Our target is a hemerythrin-like domain-containing protein from Nitrospirota. The site is a mostly helical surface, where a leucine-rich patch lies among charged residues and a short loop. The binder is a 66-residue minibinder, and every structure and binding effect we discuss is inferred by computation, not measured.

Here is the target: MEYQGRVKTHLSKLSRALLRLHKALLDDERQSYERVHGRIASSGALLQLVLGDSSFAWLRPLSQLTAKLDELDESKEPEASAQITAVLASIRTLLTPMEEGEGFGRRYYSALQREPDVVLAHTEVKALLGRLPGQKESVR

And here is the starting binder: MTKLKMLKRSLRNLVHIIGLTFLGPGAKDELAEVMEENEKVLDSADTPDEAYKKVADFVEEKYPIN

The two are predicted to dock like this:
Amino acid sequence: MEYQGRVKTHLSKLSRALLRLHKALLDDERQSYERVHGRIASSGALLQLVLGDSSFAWLRPLSQLTAKLDELDESKEPEASAQITAVLASIRTLLTPMEEGEGFGRRYYSALQREPDVVLAHTEVKALLGRLPGQKESVR
Amino acid sequence: MTKLKMLKRSLRNLVHIIGLTFLGPGAKDELAEVMEENEKVLDSADTPDEAYKKVADFVEEKYPIN
Repeated sequence: MEYQGRVKTHLSKLSRALLRLHKALLDDERQSYERVHGRIASSGALLQLVLGDSSFAWLRPLSQLTAKLDELDESKEPEASAQITAVLASIRTLLTPMEEGEGFGRRYYSALQREPDVVLAHTEVKALLGRLPGQKESVR
Repeated sequence: MTKLKMLKRSLRNLVHIIGLTFLGPGAKDELAEVMEENEKVLDSADTPDEAYKKVADFVEEKYPIN
């Protein structure tokens, strides 16, 4: 009973931590983009690049999973419980840094090597994920 | 729960992130007002292309060149 209430509390914290991680990754990608292409002059220009430029496309899976988590956190509990477990598994898989590849994992690995703010946000997200279902099978 | 609704949640988060970057940490009331207005913008969009375009125009208007 009480355990279910703590899961919902941690989901809200996880959602906010994912937003901070997303901001750190976007700021890092912006810096990398500007080194090559010159300063991004406005927030509207940045949004247009995030929505349409291939340099930022790798962030979309994080956006999609964060939005899904938010929806499930707001939803009626019965059907949402299994979907929450699946979304958490997807988030854990997505946030696995990979030194090689062409997807999110490789870009994430590179950002972790480059930017202390990304490391801090990653650490916060991993700690929260460790307190949620899918990590707590203690008798394993 | 539709693909359009999920896109709108993603766009809302992006507007929030961009607002934190350009308005700064001390502008919580201003950001809250922007986010409330953005909800009306998102509510007015009936297709993904409308949502993208309307949010892009909104962000350009609300977060001018710094």

Each round mutates the best binder so far, which we call the parent, and is judged against it.

We begin with L20K, and predicted affinity falls sharply. Leu20, in the binder's first helix, rests against target Lys23, and the variant cannot be placed reliably. Plausibly, trading a nonpolar contact for two neighboring positive charges is costly.

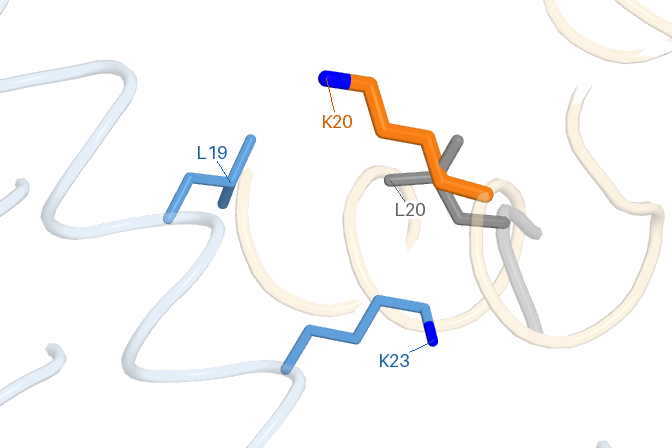
L20K on the parent's pose near target Leu19 and Lys23, with the old side chain gray, the new one orange and target residues blue. Only one of the repeated predictions is pictured each time, with dashes for its possible hydrogen bonds; the text goes by what most predictions agree on, which may be fewer bonds.

Next comes I17N/Y52F, which leaves predicted binding about the same. Asn17 gives up isoleucine's contact with target His22 but hydrogen-bonds to the backbone of target Leu19, perhaps compensating. In the third helix, Phe52 meets target Leu51 just as tyrosine does. We keep the parent.

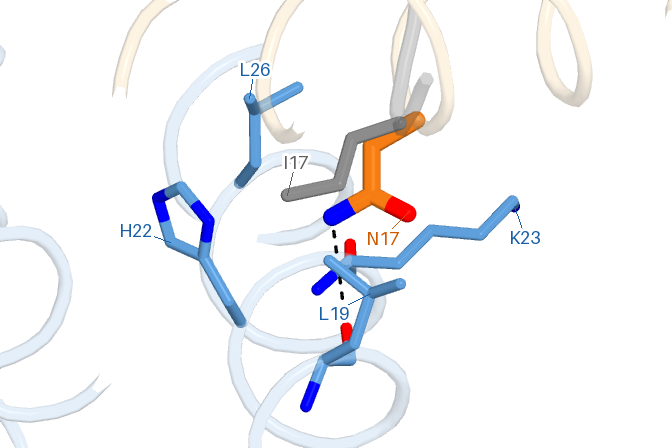
I17N beside target Leu19, His22, Lys23 and Leu26.

L14R/L20Q brings a large predicted loss. Both first-helix leucines touch the target, Leu14 at Leu47 and Val50, and no dependable complex emerges without them. Arginine on that greasy patch is a likely problem, though we cannot separate the two mutations.

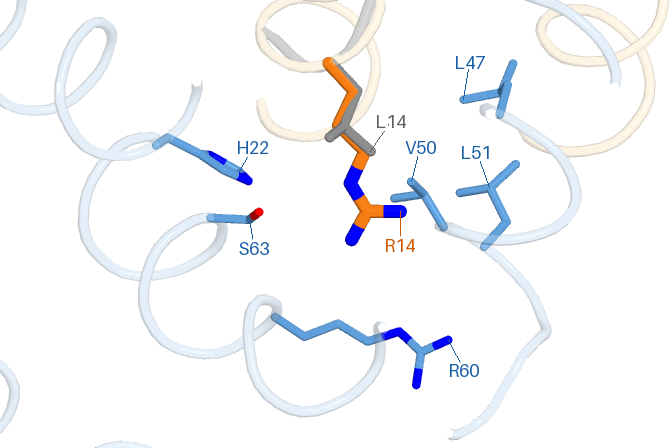
L14R on the parent's pose, near target Leu47, Val50 and Leu51.

E60D is predicted to improve binding. Both acids reach from the third helix to hydrogen-bond with target Ser42 and the backbone of Gly44, though aspartate no longer packs against that glycine. The shorter side chain may make the same bonds while sacrificing less flexibility. We carry E60D forward.

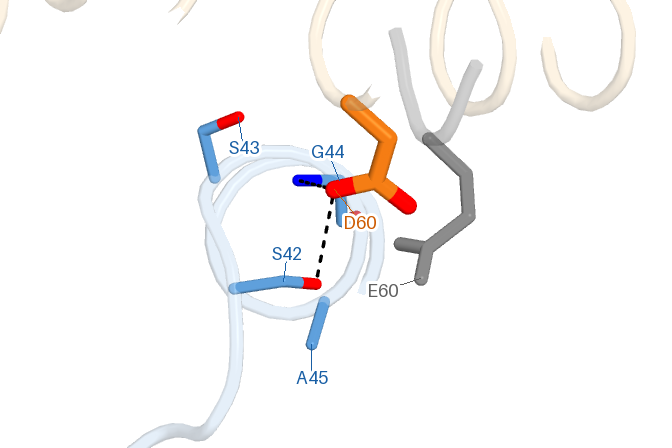
E60D beside target Ser42, Ser43, Gly44 and Ala45.

With V59N/I65F, predicted affinity falls. Binder Val59 and Ile65 sit against target Ser43 and Ser42, respectively, while their replacements only graze the surface. Looser packing at either position could be responsible.

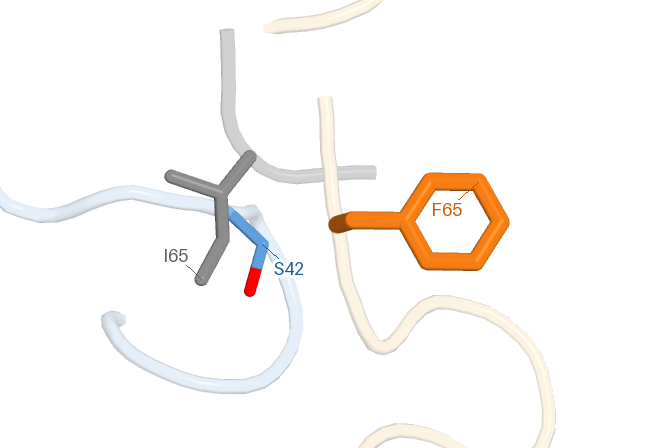
I65F near target Ser42, with the parent laid onto the variant's pose.

M6F/D60L is predicted to impair binding severely. Binder residue 6 shifts from target Ala67 to Lys68, and leucine at 60 cannot make the hydrogen bonds to target Ser42 and Gly44. Those missing bonds are the natural suspect, but the phenylalanine may contribute.

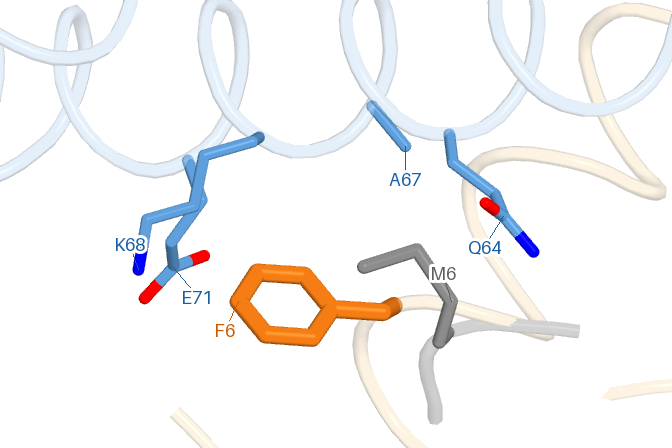
M6F among target Gln64, Ala67, Lys68 and Glu71.

For N13Y/F22L, the predicted loss is large. Tyr13 touches more of the target than asparagine does, yet forfeits the hydrogen bond to target Asp70. Meanwhile, binder residue 22 loses its packing against target Leu46. A wider reach need not mean a better fit.

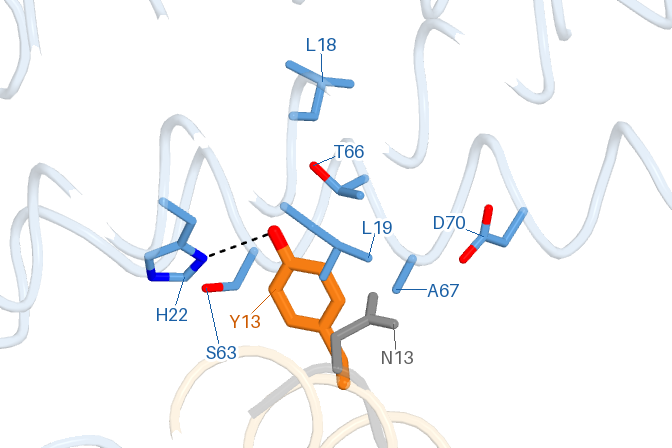
N13Y near target Leu19, His22, Ser63, Thr66 and Asp70.

Now Y52K, and predicted affinity rises sharply. Both side chains lie against target Leu51, while binder Tyr63 exchanges packing for a backbone hydrogen bond to target Ser43. Shedding the aromatic ring may help, but the contacts do not fully explain so large an effect. Y52K joins the parent.

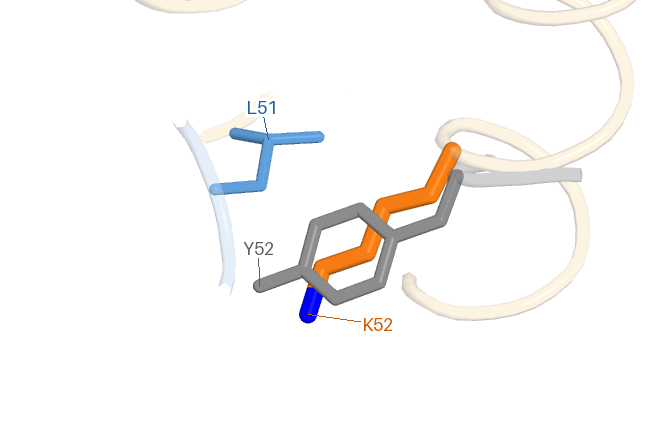
Y52K beside target Leu51.

I17E/Y63T makes little predicted difference. Glu17 preserves most of isoleucine's packing and hydrogen-bonds to target His22. Thr63, in the binder's tail, keeps the backbone bond to target Ser43 and adds one through its side chain. New polar bonds may only repay the cost of displacing water, and the parent stays.

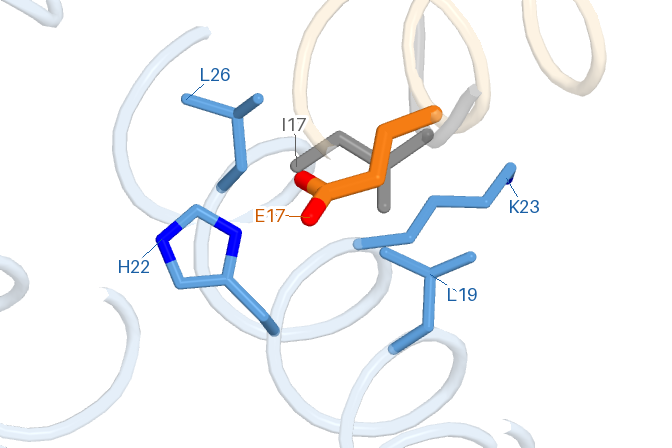
I17E among target Leu19, His22, Lys23 and Leu26.

With F22V/K52E, predicted affinity holds steady. Val22 loses phenylalanine's contacts with target Arg30 and Leu46, while Glu52 still leans on target Leu51. We adopt neither, but the tolerated charge reversal suggests that lysine's positive charge is not what matters there.

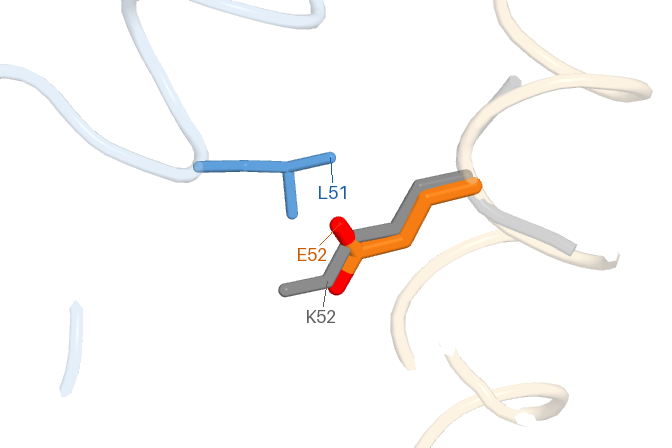
K52E beside target Leu51.

Y63H gives a predicted loss. Histidine only brushes target Ser43, and the hydrogen bond from its backbone disappears. Binder Leu14 and Ile18 also lose contacts with target Leu47 and Leu46, so a change in the tail may unsettle the first helix.

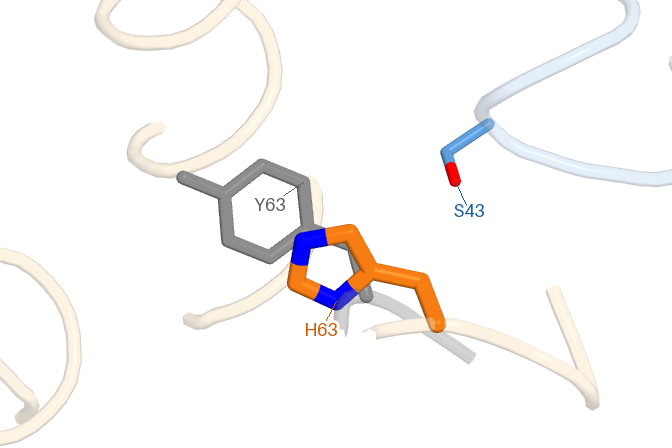
Y63H beside target Ser43.

Under T21Y/I65L, predicted affinity falls steeply. Thr21 hydrogen-bonds to target Asp27, whereas tyrosine bonds to target Arg30, and Leu65 slides toward target Ala41. Binder Leu14, Ile17 and Ile18 all lose some packing. The bulky ring may lever the helix away, although this pair does not isolate it.

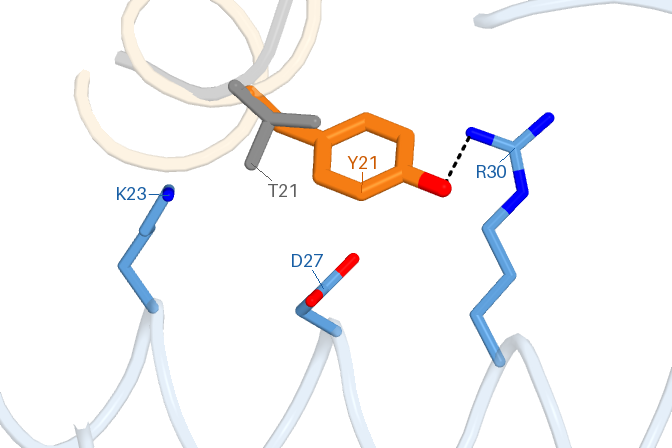
T21Y among target Lys23, Asp27 and Arg30.

N13K/L14P is predicted to impair binding greatly. In the parent, Asn13 bonds to target Asp70, and Leu14 covers target Leu47, Val50 and Leu51. The variant's placement is too uncertain to read contacts from. Proline tends to break helices, so it could disrupt this whole face, whatever the lysine does.

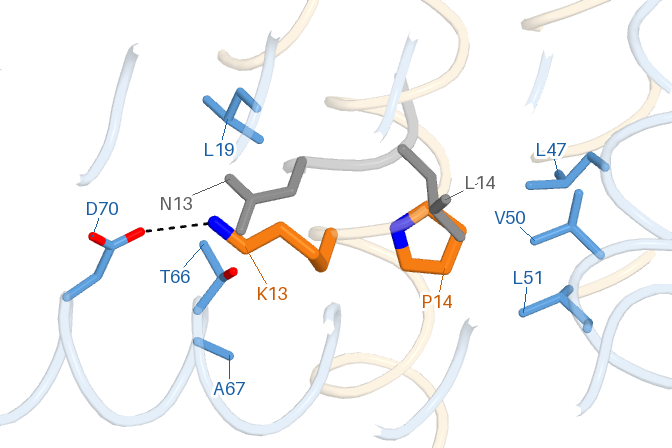
N13K/L14P with target Leu19, Leu47, Val50, Leu51 and Asp70.

Take L14V: predicted affinity falls. Valine still touches target Leu47 and Val50 but no longer reaches Leu51, and binder Val55 loses its contact with target Leu47. Being hydrophobic is apparently not enough here, and leucine's length seems to count.

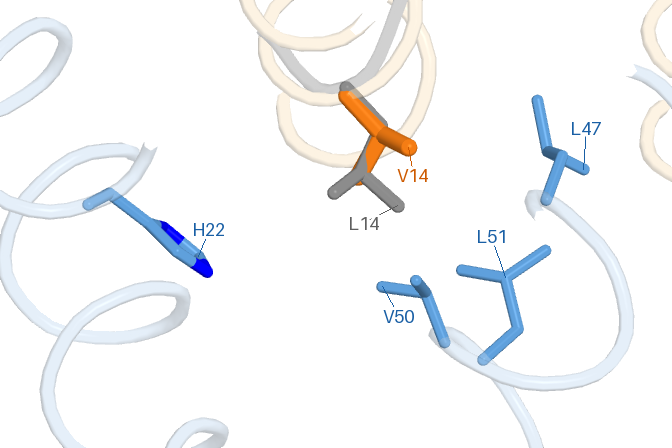
L14V among target His22, Leu47, Val50 and Leu51.

S10I/Y63L yields a predicted gain. Ser10 hardly meets the target, whereas isoleucine settles against target Ser63 and Gln64, and neighboring binder Leu11 picks up target Leu47. Binder Leu63 retains the backbone bond to target Ser43. Fuller packing along the first helix is a reasonable explanation, but the credit belongs to the pair, and both enter the parent.

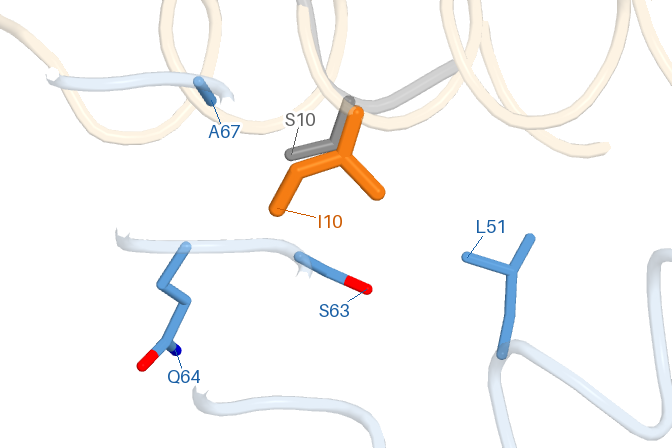
S10I near target Leu51, Ser63, Gln64 and Ala67.

After F22I/K52I, predicted binding is essentially unchanged. Ile22 lets go of target Arg30 and Leu46, and Ile52 maintains contact with target Leu51. So position 52 appears to accept positive, negative and nonpolar side chains. The parent stands.

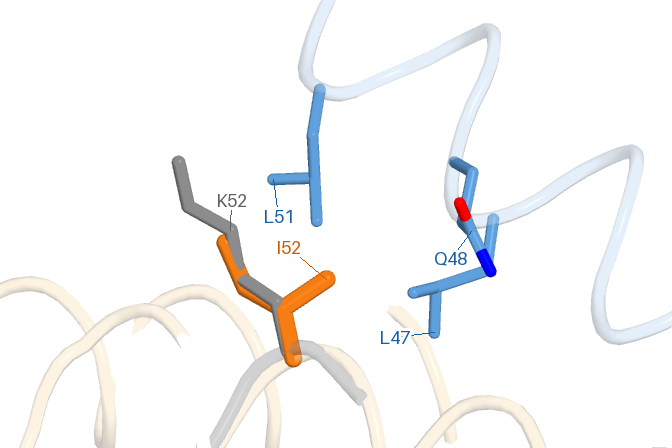
K52I near target Leu47, Gln48 and Leu51.

L7M/L63Q is predicted to impair binding. Binder residue 7 only skims target Leu51 either way. Gln63 bonds to target Ser43 through its side chain instead of its backbone, while binder Leu11, Thr21 and Phe22 lose contacts. The new bonds may come at the price of a poorer overall fit.

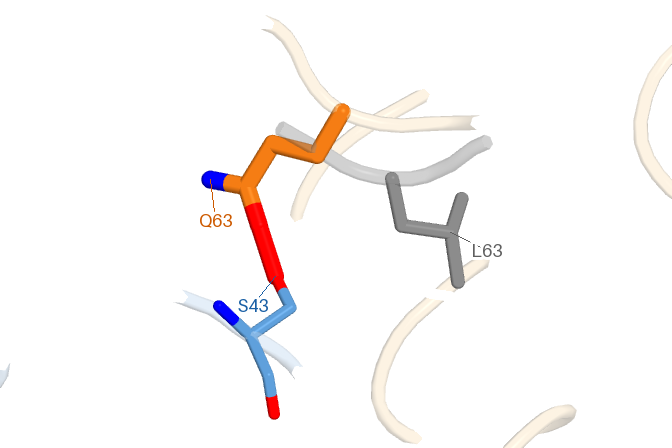
L63Q beside target Ser43.

F22V alone leaves predicted affinity about level. Valine gives up the contacts with target Arg30 and Leu46, which suggests that the aromatic ring contributes little. The parent keeps Phe22.

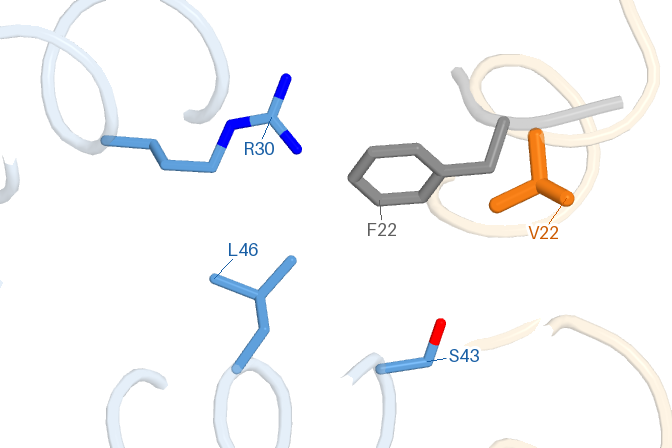
F22V near target Arg30, Ser43 and Leu46.

The best design therefore carries S10I/Y52K/E60D/Y63L, with a confidently modelled interface and a large predicted gain over the start.

Its sequence is: MTKLKMLKRILRNLVHIIGLTFLGPGAKDELAEVMEENEKVLDSADTPDEAKKKVADFVDEKLPIN

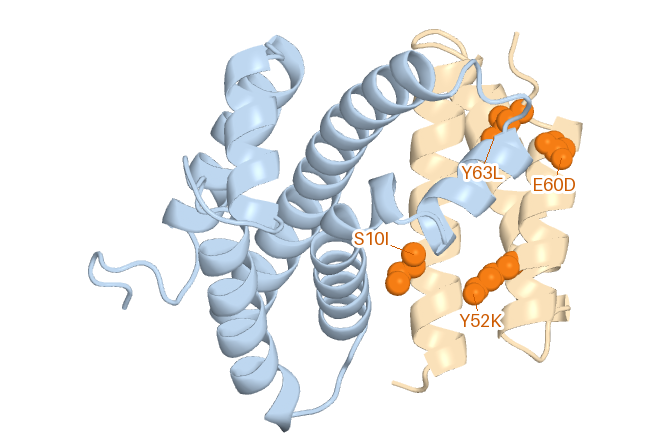
The whole complex, with the target pale blue, the binder pale orange and the S10I/Y52K/E60D/Y63L side chains as orange spheres.

So what does this target want? The predictions favor a first helix that lays aliphatic side chains along the site, above all Leu14 on target Leu47, Val50 and Leu51, and Leu20 against target Lys23. Paired mutations also support Ile10 for packing, and compact polar residues at binder positions 13 and 21, facing target Asp70 and Asp27.

Toward the binder's other end, they favor a short acid at 60 for target Ser42 and Gly44, a nonaromatic residue at 52 beside target Leu51, and a residue at 63, such as leucine, that preserves the backbone bond to target Ser43. Binder Val59 and Ile65 seem worth keeping, while positions 17 and 22 appear more forgiving.

They argue against lysine at 20, histidine at 63, and shortening, charging or kinking position 14. Less certainly, they also disfavor bulky aromatics at binder positions 6, 13 and 21. In these models, an added contact seems to be worth little if it disturbs the packing already in place.